Side-chain changes in a minibinder against a probable phosphoheptose isomerase

An arginine, the last residue of the target sequence, marked one edge of the site studied here on a probable phosphoheptose isomerase from Methanomicrobiales. The site also included a helical face rich in alanine and glycine, several acidic residues and the neighbouring strands. All structures and effects on binding were computed, and none was tested by experiment.

Target sequence: MREGITSAFREHLSVLGAVAADERLVDAIAAVAGCIAGSFEGGNRVYLFGCGGSAADAQHIAAEFVNKLKMMRKGLPAAALTTDTSVLTAIGNDVSFDRIFSRQVESFVSAGDVVVGISTSGTSPSVVNGLSAAKELGATTVLLTGSAVTGIPGVTDYTISVPSRETPRVQEAHIVIAHIICELVEESLFAR

Starting binder, 64 residues: VERQIRATRRRLRRLFRELRRLLKLNYNNGGKYRPQIAAVERQIRAARRRLWALEEERERLAAQ

Modelled complex:
């Protein structure tokens, strides 16, 4: 048991160390933060979604924009498409589980918005369909994903690929990266 | 004061559009645009400080 605990921490630190040392990943994080900051400045909104633990991540990060992260400031318009159980169950029951995010994207997203899909595999059909719908509407599309995923051709504008195949390690890195993005957005829009 | 506030807000919107464009170019071209990004970031900070000073002045004038 102790060796499993220590090994998990070492793997976590190794993955985050690799992210921090990868200048292309750092540049991608900066680009996503600038995209989001620019979208808010232009009067546009951010929408986030994912499945399972990534659904919780989407809701977590939306709250950091709407309420605050490190600064006292006005709310920023973000929403997770993972929280309305009536919408999710109606679409899942009446249309398809693969459409639970794309149907909402079609209803809420406007050109110039930013849409963030979170999928450790990069292949979740509901996330892929949601990002595809957002791209068709003229939104900027962002994918947070895992190892060996370079994006969805013709669909994703930005892809942040965590260098791990282990879902827990990837999700840990995703929330770290997303918090950093929130900090950068706050600083860009509100810091003196 | 109100005209200056509106002008500064328009400048901020333009600067954020330029920042977004440069960040996308930088992402697609191996980090080639970092100096230009830093320059636009400085301009954004300066414009934000100016906006804040103008908004404080408006509050002072409204209190008279």
């Amino acid at each position: 048991m102790r060796e499993g605990i220590t090994s998990a921490f070492r793997e976590h630190l190794s993955v985050l160390g690799a992210v921090a040392a990868d200048e292309r990943l750092v540049d991608a994080i900066a680009a996503v933060a600038g995209c989001i900051a620019g979208s808010f400045e232009g009067g546009n909104r951010v929408y986030l979604f994912g499945c399972g633990g990534s659904a919780a991540d989407a809701q977590h990060i939306a709250a950091e924009f709407v309420n605050k992260l490190k600064m006292m400031r006005k709310g920023l318009p973000a929403a997770a498409l993972t929280t309305d159980t009536s919408v999710l169950t109606a679409i899942g029951n009446d249309v398809s589980f693969d459409r639970i995010f794309s149907r909402q994207v079609e209803s809420f997203v406007s050109a110039g918005d930013v849409v963030v899909g979170i999928s450790t595999s990069g292949t979740s059909p509901s996330v892929v369909n949601g990002l595809s719908a957002a791209k068709e509407l003229g939104a900027t599309t962002v994918l947070l994903t895992g190892s060996a995923v370079t994006g969805i051709p013709g669909v994703t504008d930005y892809t942040i690929s965590v260098p791990s195949r282990e879902t827990p390690r990837v999700q840990e890195a995703h929330i770290v990266i997303a918090h950093i993005i929130c900090e950068l957005v706050e600083e860009s829009l509100f810091a003196r | 004061v109100e005209r200056q506030i509106r002008a500064t807000r328009r400048r901020l919107r333009r600067l954020f559009r330029e920042l977004r464009r440069l960040l996308k170019l930088n992402y697609n071209n191996g980090g080639k645009y970092r100096p230009q990004i830093a320059a636009v970031e400085r301009q954004i900070r300066a414009a934000r400080r100016r906006l804040w000073a103008l908004e404080e002045e408006r509050e002072r004038l409204a209190a008279q």

Each candidate carried mutations in the binder and was compared with the parent, the best design up to that point.

1. In the R34->K candidate, predicted binding was about as strong as in the parent, which was retained. The arginine, in the binder's second helix, had formed salt bridges with target E23 and D27, whereas lysine reached only E23. A positive charge with a shorter reach apparently sufficed beside this acidic patch.

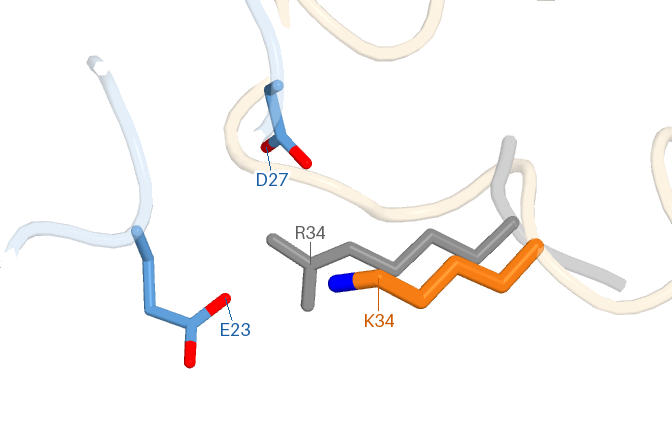
R34->K beside target E23 and D27, with the old side chain in gray, the new one in orange and target residues in blue. Dashes in these pictures mark polar contacts in a single prediction; a bond that most other predictions lack is treated as absent in the text.

2. Given R20->K, K24->D, R34->N and R48->M, the model expected greatly diminished binding, and the candidate was dropped. It could not be placed reliably on the target. In the parent, binder R48 in the second helix hydrogen-bonded to the backbone of target S188 and A191, which a methionine side chain cannot do, but no single mutation could be blamed.

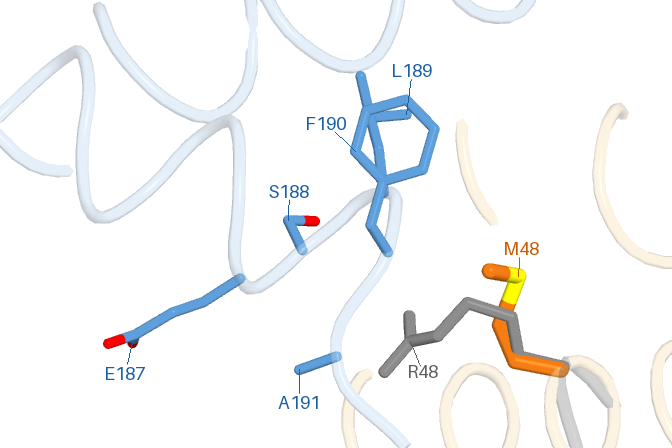
R48->M near target S188 to A191, with the candidate superimposed on the parent's pose.

3. Relative to the parent, F16->N, L23->T and Y27->I weakened the predicted interaction and were discarded. All lay in the first helix, and the binder shifted. Asparagine hydrogen-bonded to target E41 but gave up the phenylalanine's contacts with A37, S188 and L189. Threonine kept only target A31, and isoleucine lost the tyrosine's hydrogen bond to the target T159 backbone. New salt bridges elsewhere apparently did not compensate.

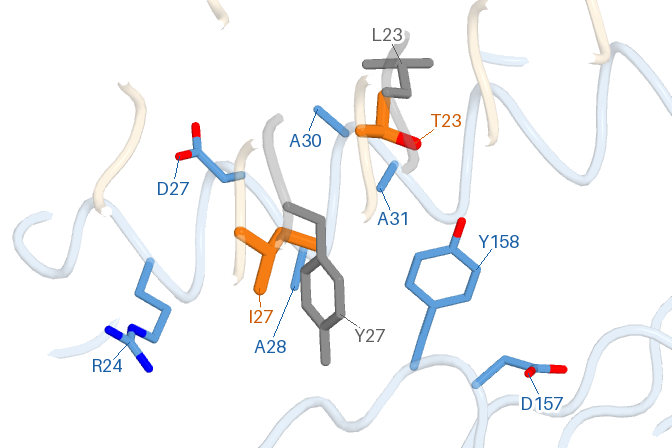
Y27->I and L23->T near target D27, A28, A31 and Y158.

4. With F16->Y, modelled binding was about equal to that of the parent, which stayed. The ring still lay against target G38, E41 and L189, and gained a hydrogen bond to the S188 backbone while losing A37. Binder N26 also lost its hydrogen bond to target D27, so gains and losses may have cancelled.

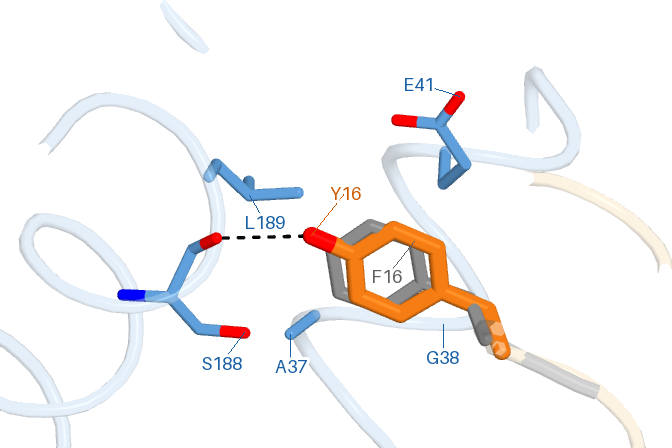
F16->Y among target A37, G38, E41, S188 and L189.

5. For R20->K, K24->N and Y27->A, the model expected much poorer binding, and the set was rejected. No dependable pose emerged. Alanine removed the ring that had covered target A28, A31 and Y158, along with its hydrogen bond to T159, a plausible but unisolated cause.

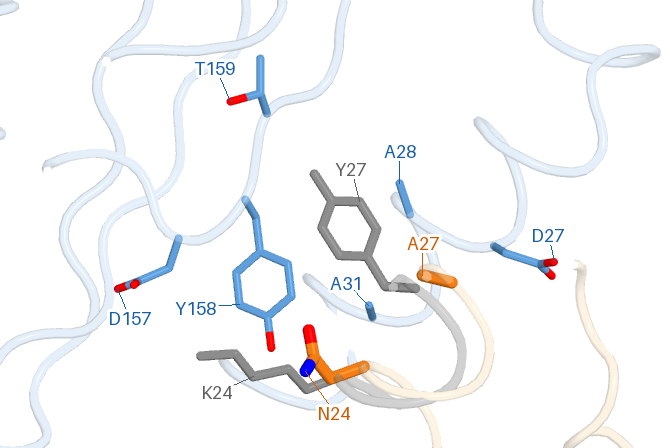
Y27->A and K24->N near target A28, A31, Y158 and T159.

6. Compared with the parent, R20->Q, G31->H, R34->Y and R48->I made the predicted interaction far weaker and were not kept. The binder's placement was uncertain. The replaced arginines had supplied hydrogen bonds to target T140, S188 and A191 and salt bridges to E23 and D27, so polar anchors were probably lost across the site. The loop glycine had only grazed target D27.

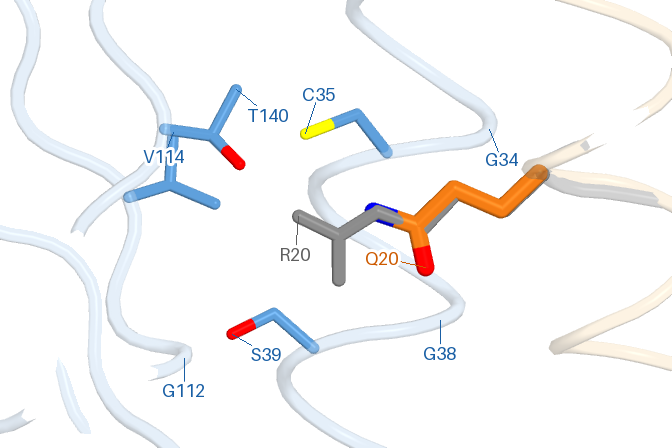
R20->Q near target C35 and T140, with the candidate overlaid on the parent's pose.

7. In the candidate with R13->H, L23->I, K24->N and R48->E, computed binding was far weaker, leaving the parent in place. The model found no convincing arrangement of the complex. Glutamate at binder position 48 would suit the target's backbone carbonyls around S188 poorly, although the accompanying first-helix mutations may have contributed.

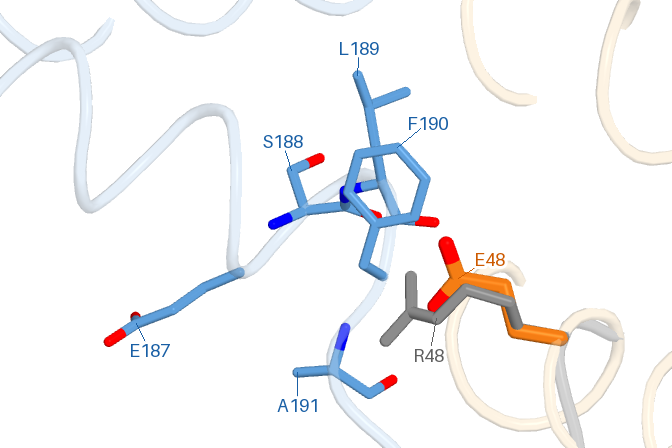
R48->E near target E187 to A191, with the candidate set onto the parent's pose.

8. Given L19->V, R20->Y, Y27->R and R34->W, expected binding fell sharply, and the candidate was abandoned. The binder moved to another surface, where Y20 hydrogen-bonded to the target G122 backbone, R27 to target N129, and W34 rested against target D98 and P125. Losing the original contacts with target T140, T159, E23 and D27 may have released it from the site.

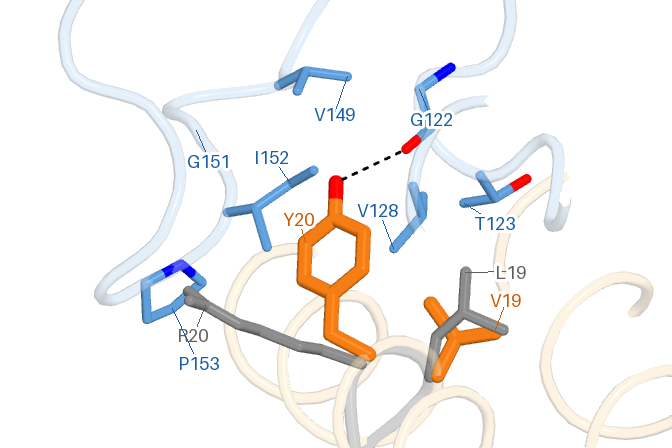
R20->Y and L19->V near target G122, T123, V128 and I152, with the parent superimposed on the new pose.

9. Relative to the parent, R13->S, F16->M, L19->M and Y27->I reduced predicted affinity and were set aside. In a shifted pose, binder M16 touched only target S188, I27 lacked the hydrogen bond to target T159, and the marginal contacts of positions 13 and 19 vanished. As in candidate 3, removing both aromatic rings from the first helix probably loosened its fit.

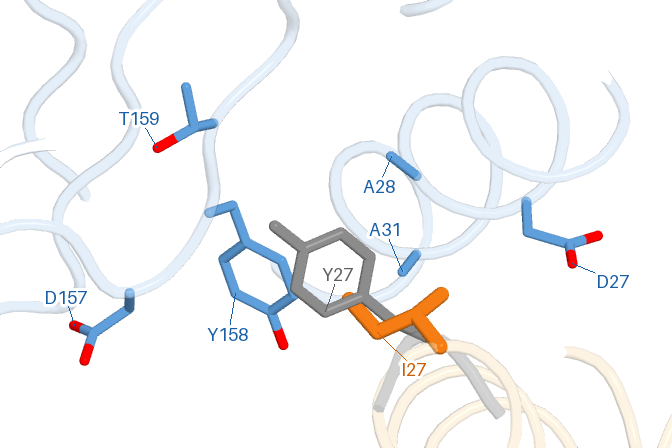
Y27->I near target D27, A28, A31 and T159.

10. In the L23->Q candidate, predicted binding was stronger, and it became the parent. Glutamine lay against target A30 and A31, as leucine had, but no longer reached G34, and binder N26 lost its hydrogen bond to target D27. These contacts did not explain the gain.

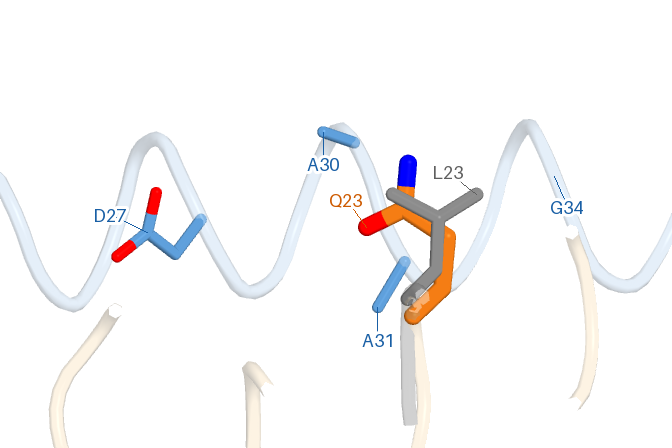
L23->Q beside target D27, A30, A31 and G34.

11. With F16->W, L19->N, A47->T and R49->Q, the model expected improved binding, and all were carried forward. Tryptophan extended to target G34 while keeping A37, G38, E41 and S188, though not L189. Glycines leave a helix surface open, which may suit a broad, flat ring. Binder N19, T47 and Q49 made little or no contact, but L12 now met target E41 and K24 formed a salt bridge with target D157. The tryptophan's own contribution was not isolated.

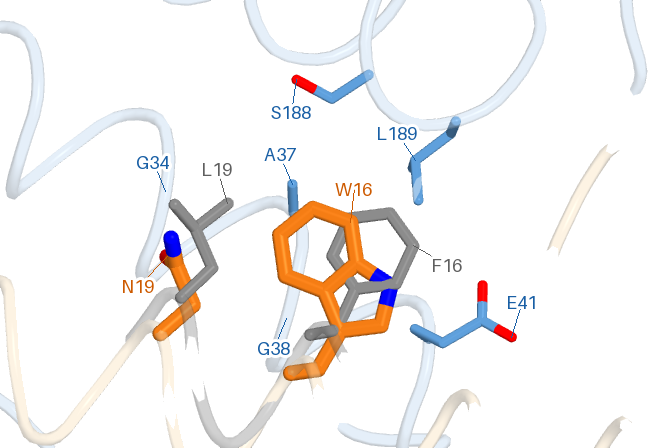
F16->W and L19->N near target G34, A37, G38, E41 and S188.

12. Against this parent, R20->E, Y27->F and W52->Y made the modelled interaction far weaker and were rejected. Phenylalanine kept target A28 and Y158 but lacked the hydroxyl for bonding to the T159 backbone. Glutamate lost the hydrogen bond to target T140, and tyrosine, in the second helix, kept target R192 but not F190 or A191. The cost could not be divided among them.

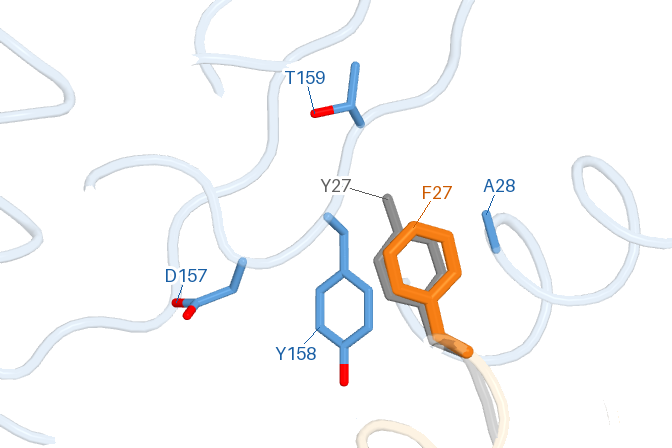
Y27->F beside target A28, Y158 and T159.

13. In the candidate with R20->K, W52->F and E56->D, computed binding was stronger, making it the new parent. Phenylalanine stayed against target F190 and R192, while aspartate formed a salt bridge with R192, which the glutamate had not steadily touched. Binder Q49 gained a hydrogen bond to the target A191 backbone. This hold on the chain end may have outweighed the lysine's loss of the bond to target T140. Evidently R20->K could be tolerated, despite its presence in candidates 2 and 5.

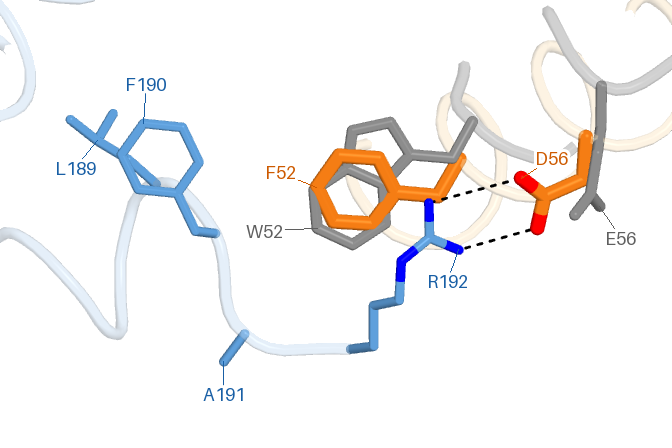
W52->F and E56->D beside target F190, A191 and R192.

14. Given N19->I, R34->M and R48->K, the model expected diminished binding, so the parent remained. Isoleucine settled against target G34, but methionine lost the salt bridges to target E23 and D27. Lysine hydrogen-bonded to the backbone of target E187, S188 and A191, yet lacked the arginine's side-on contact with S188 and L189. Binder Q49 also lost its hydrogen bond. The missing charge at position 34 was one plausible cause.

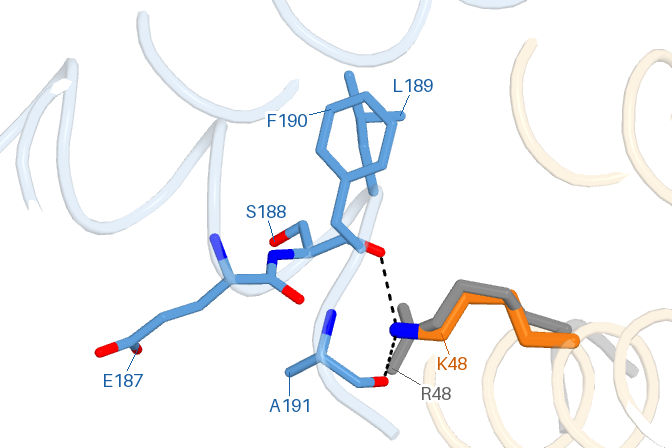
R48->K beside target E187, S188, L189 and A191.

15. Relative to the parent, F52->Y weakened the predicted interaction and was not adopted. Tyrosine kept target R192 and hydrogen-bonded to the backbone of L189 and F190, but no longer lay against F190 as phenylalanine had. That nonpolar contact may have been worth more than hydrogen bonds formed in competition with water.

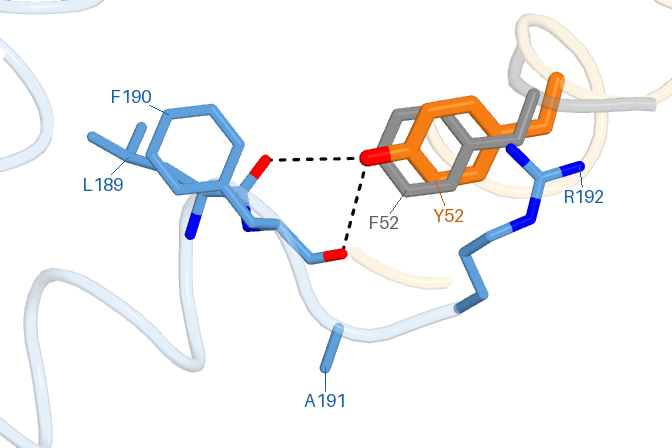
F52->Y beside target L189, F190 and R192.

16. With K24->S, predicted binding was about the same, and the parent was kept. Lysine had formed a salt bridge with target D157 and both touched and hydrogen-bonded to Y158, whereas serine only brushed Y158. The lysine had also sat near the like-charged target K135, so relief of repulsion may have offset the losses.

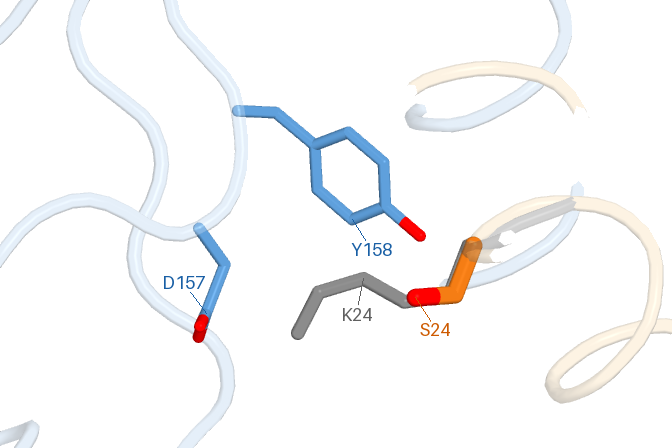
K24->S near target D157 and Y158.

Candidate 13 was the best design overall, with a confidently modelled interface and far stronger predicted binding than the start. It carried F16->W, L19->N, R20->K, L23->Q, A47->T, R49->Q, W52->F and E56->D.

Final binder: VERQIRATRRRLRRLWRENKRLQKLNYNNGGKYRPQIAAVERQIRATRQRLFALEDERERLAAQ

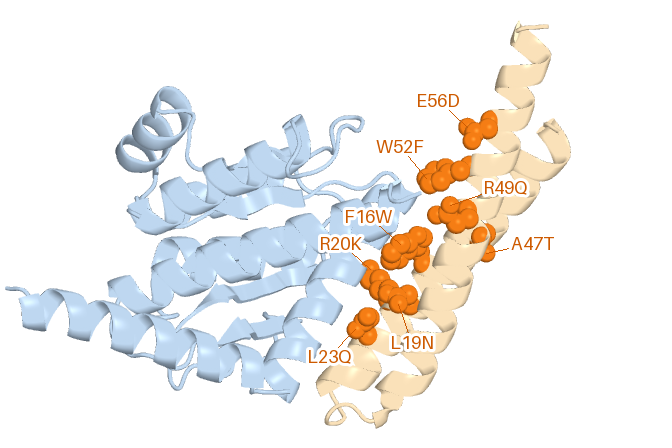
The final complex, with the target in pale blue, the binder in pale orange and side chains that differ from the start as orange spheres.

On the binder's first helix, the predictions favored an aromatic ring at position 16 over target G34 to E41, glutamine rather than leucine at 23 beside target A31, and tyrosine at 27 against target Y158 and the T159 backbone. On the second helix, they favored a positive charge at 34 for the acidic patch at target E23, arginine at 48 for the backbone of target S188 and A191, and phenylalanine at 52 against target F190 and R192. Binder Q49 and D56 completed the hold on the target's chain end, while position 24 tolerated serine.

The predictions disfavored tyrosine at binder position 52. They also argued against removing the ring at 16 or the charge at 34, and against replacing Y27 or R48, although those mutations were only tested alongside others. Extra hydrogen bonds alone did not ensure better predicted binding.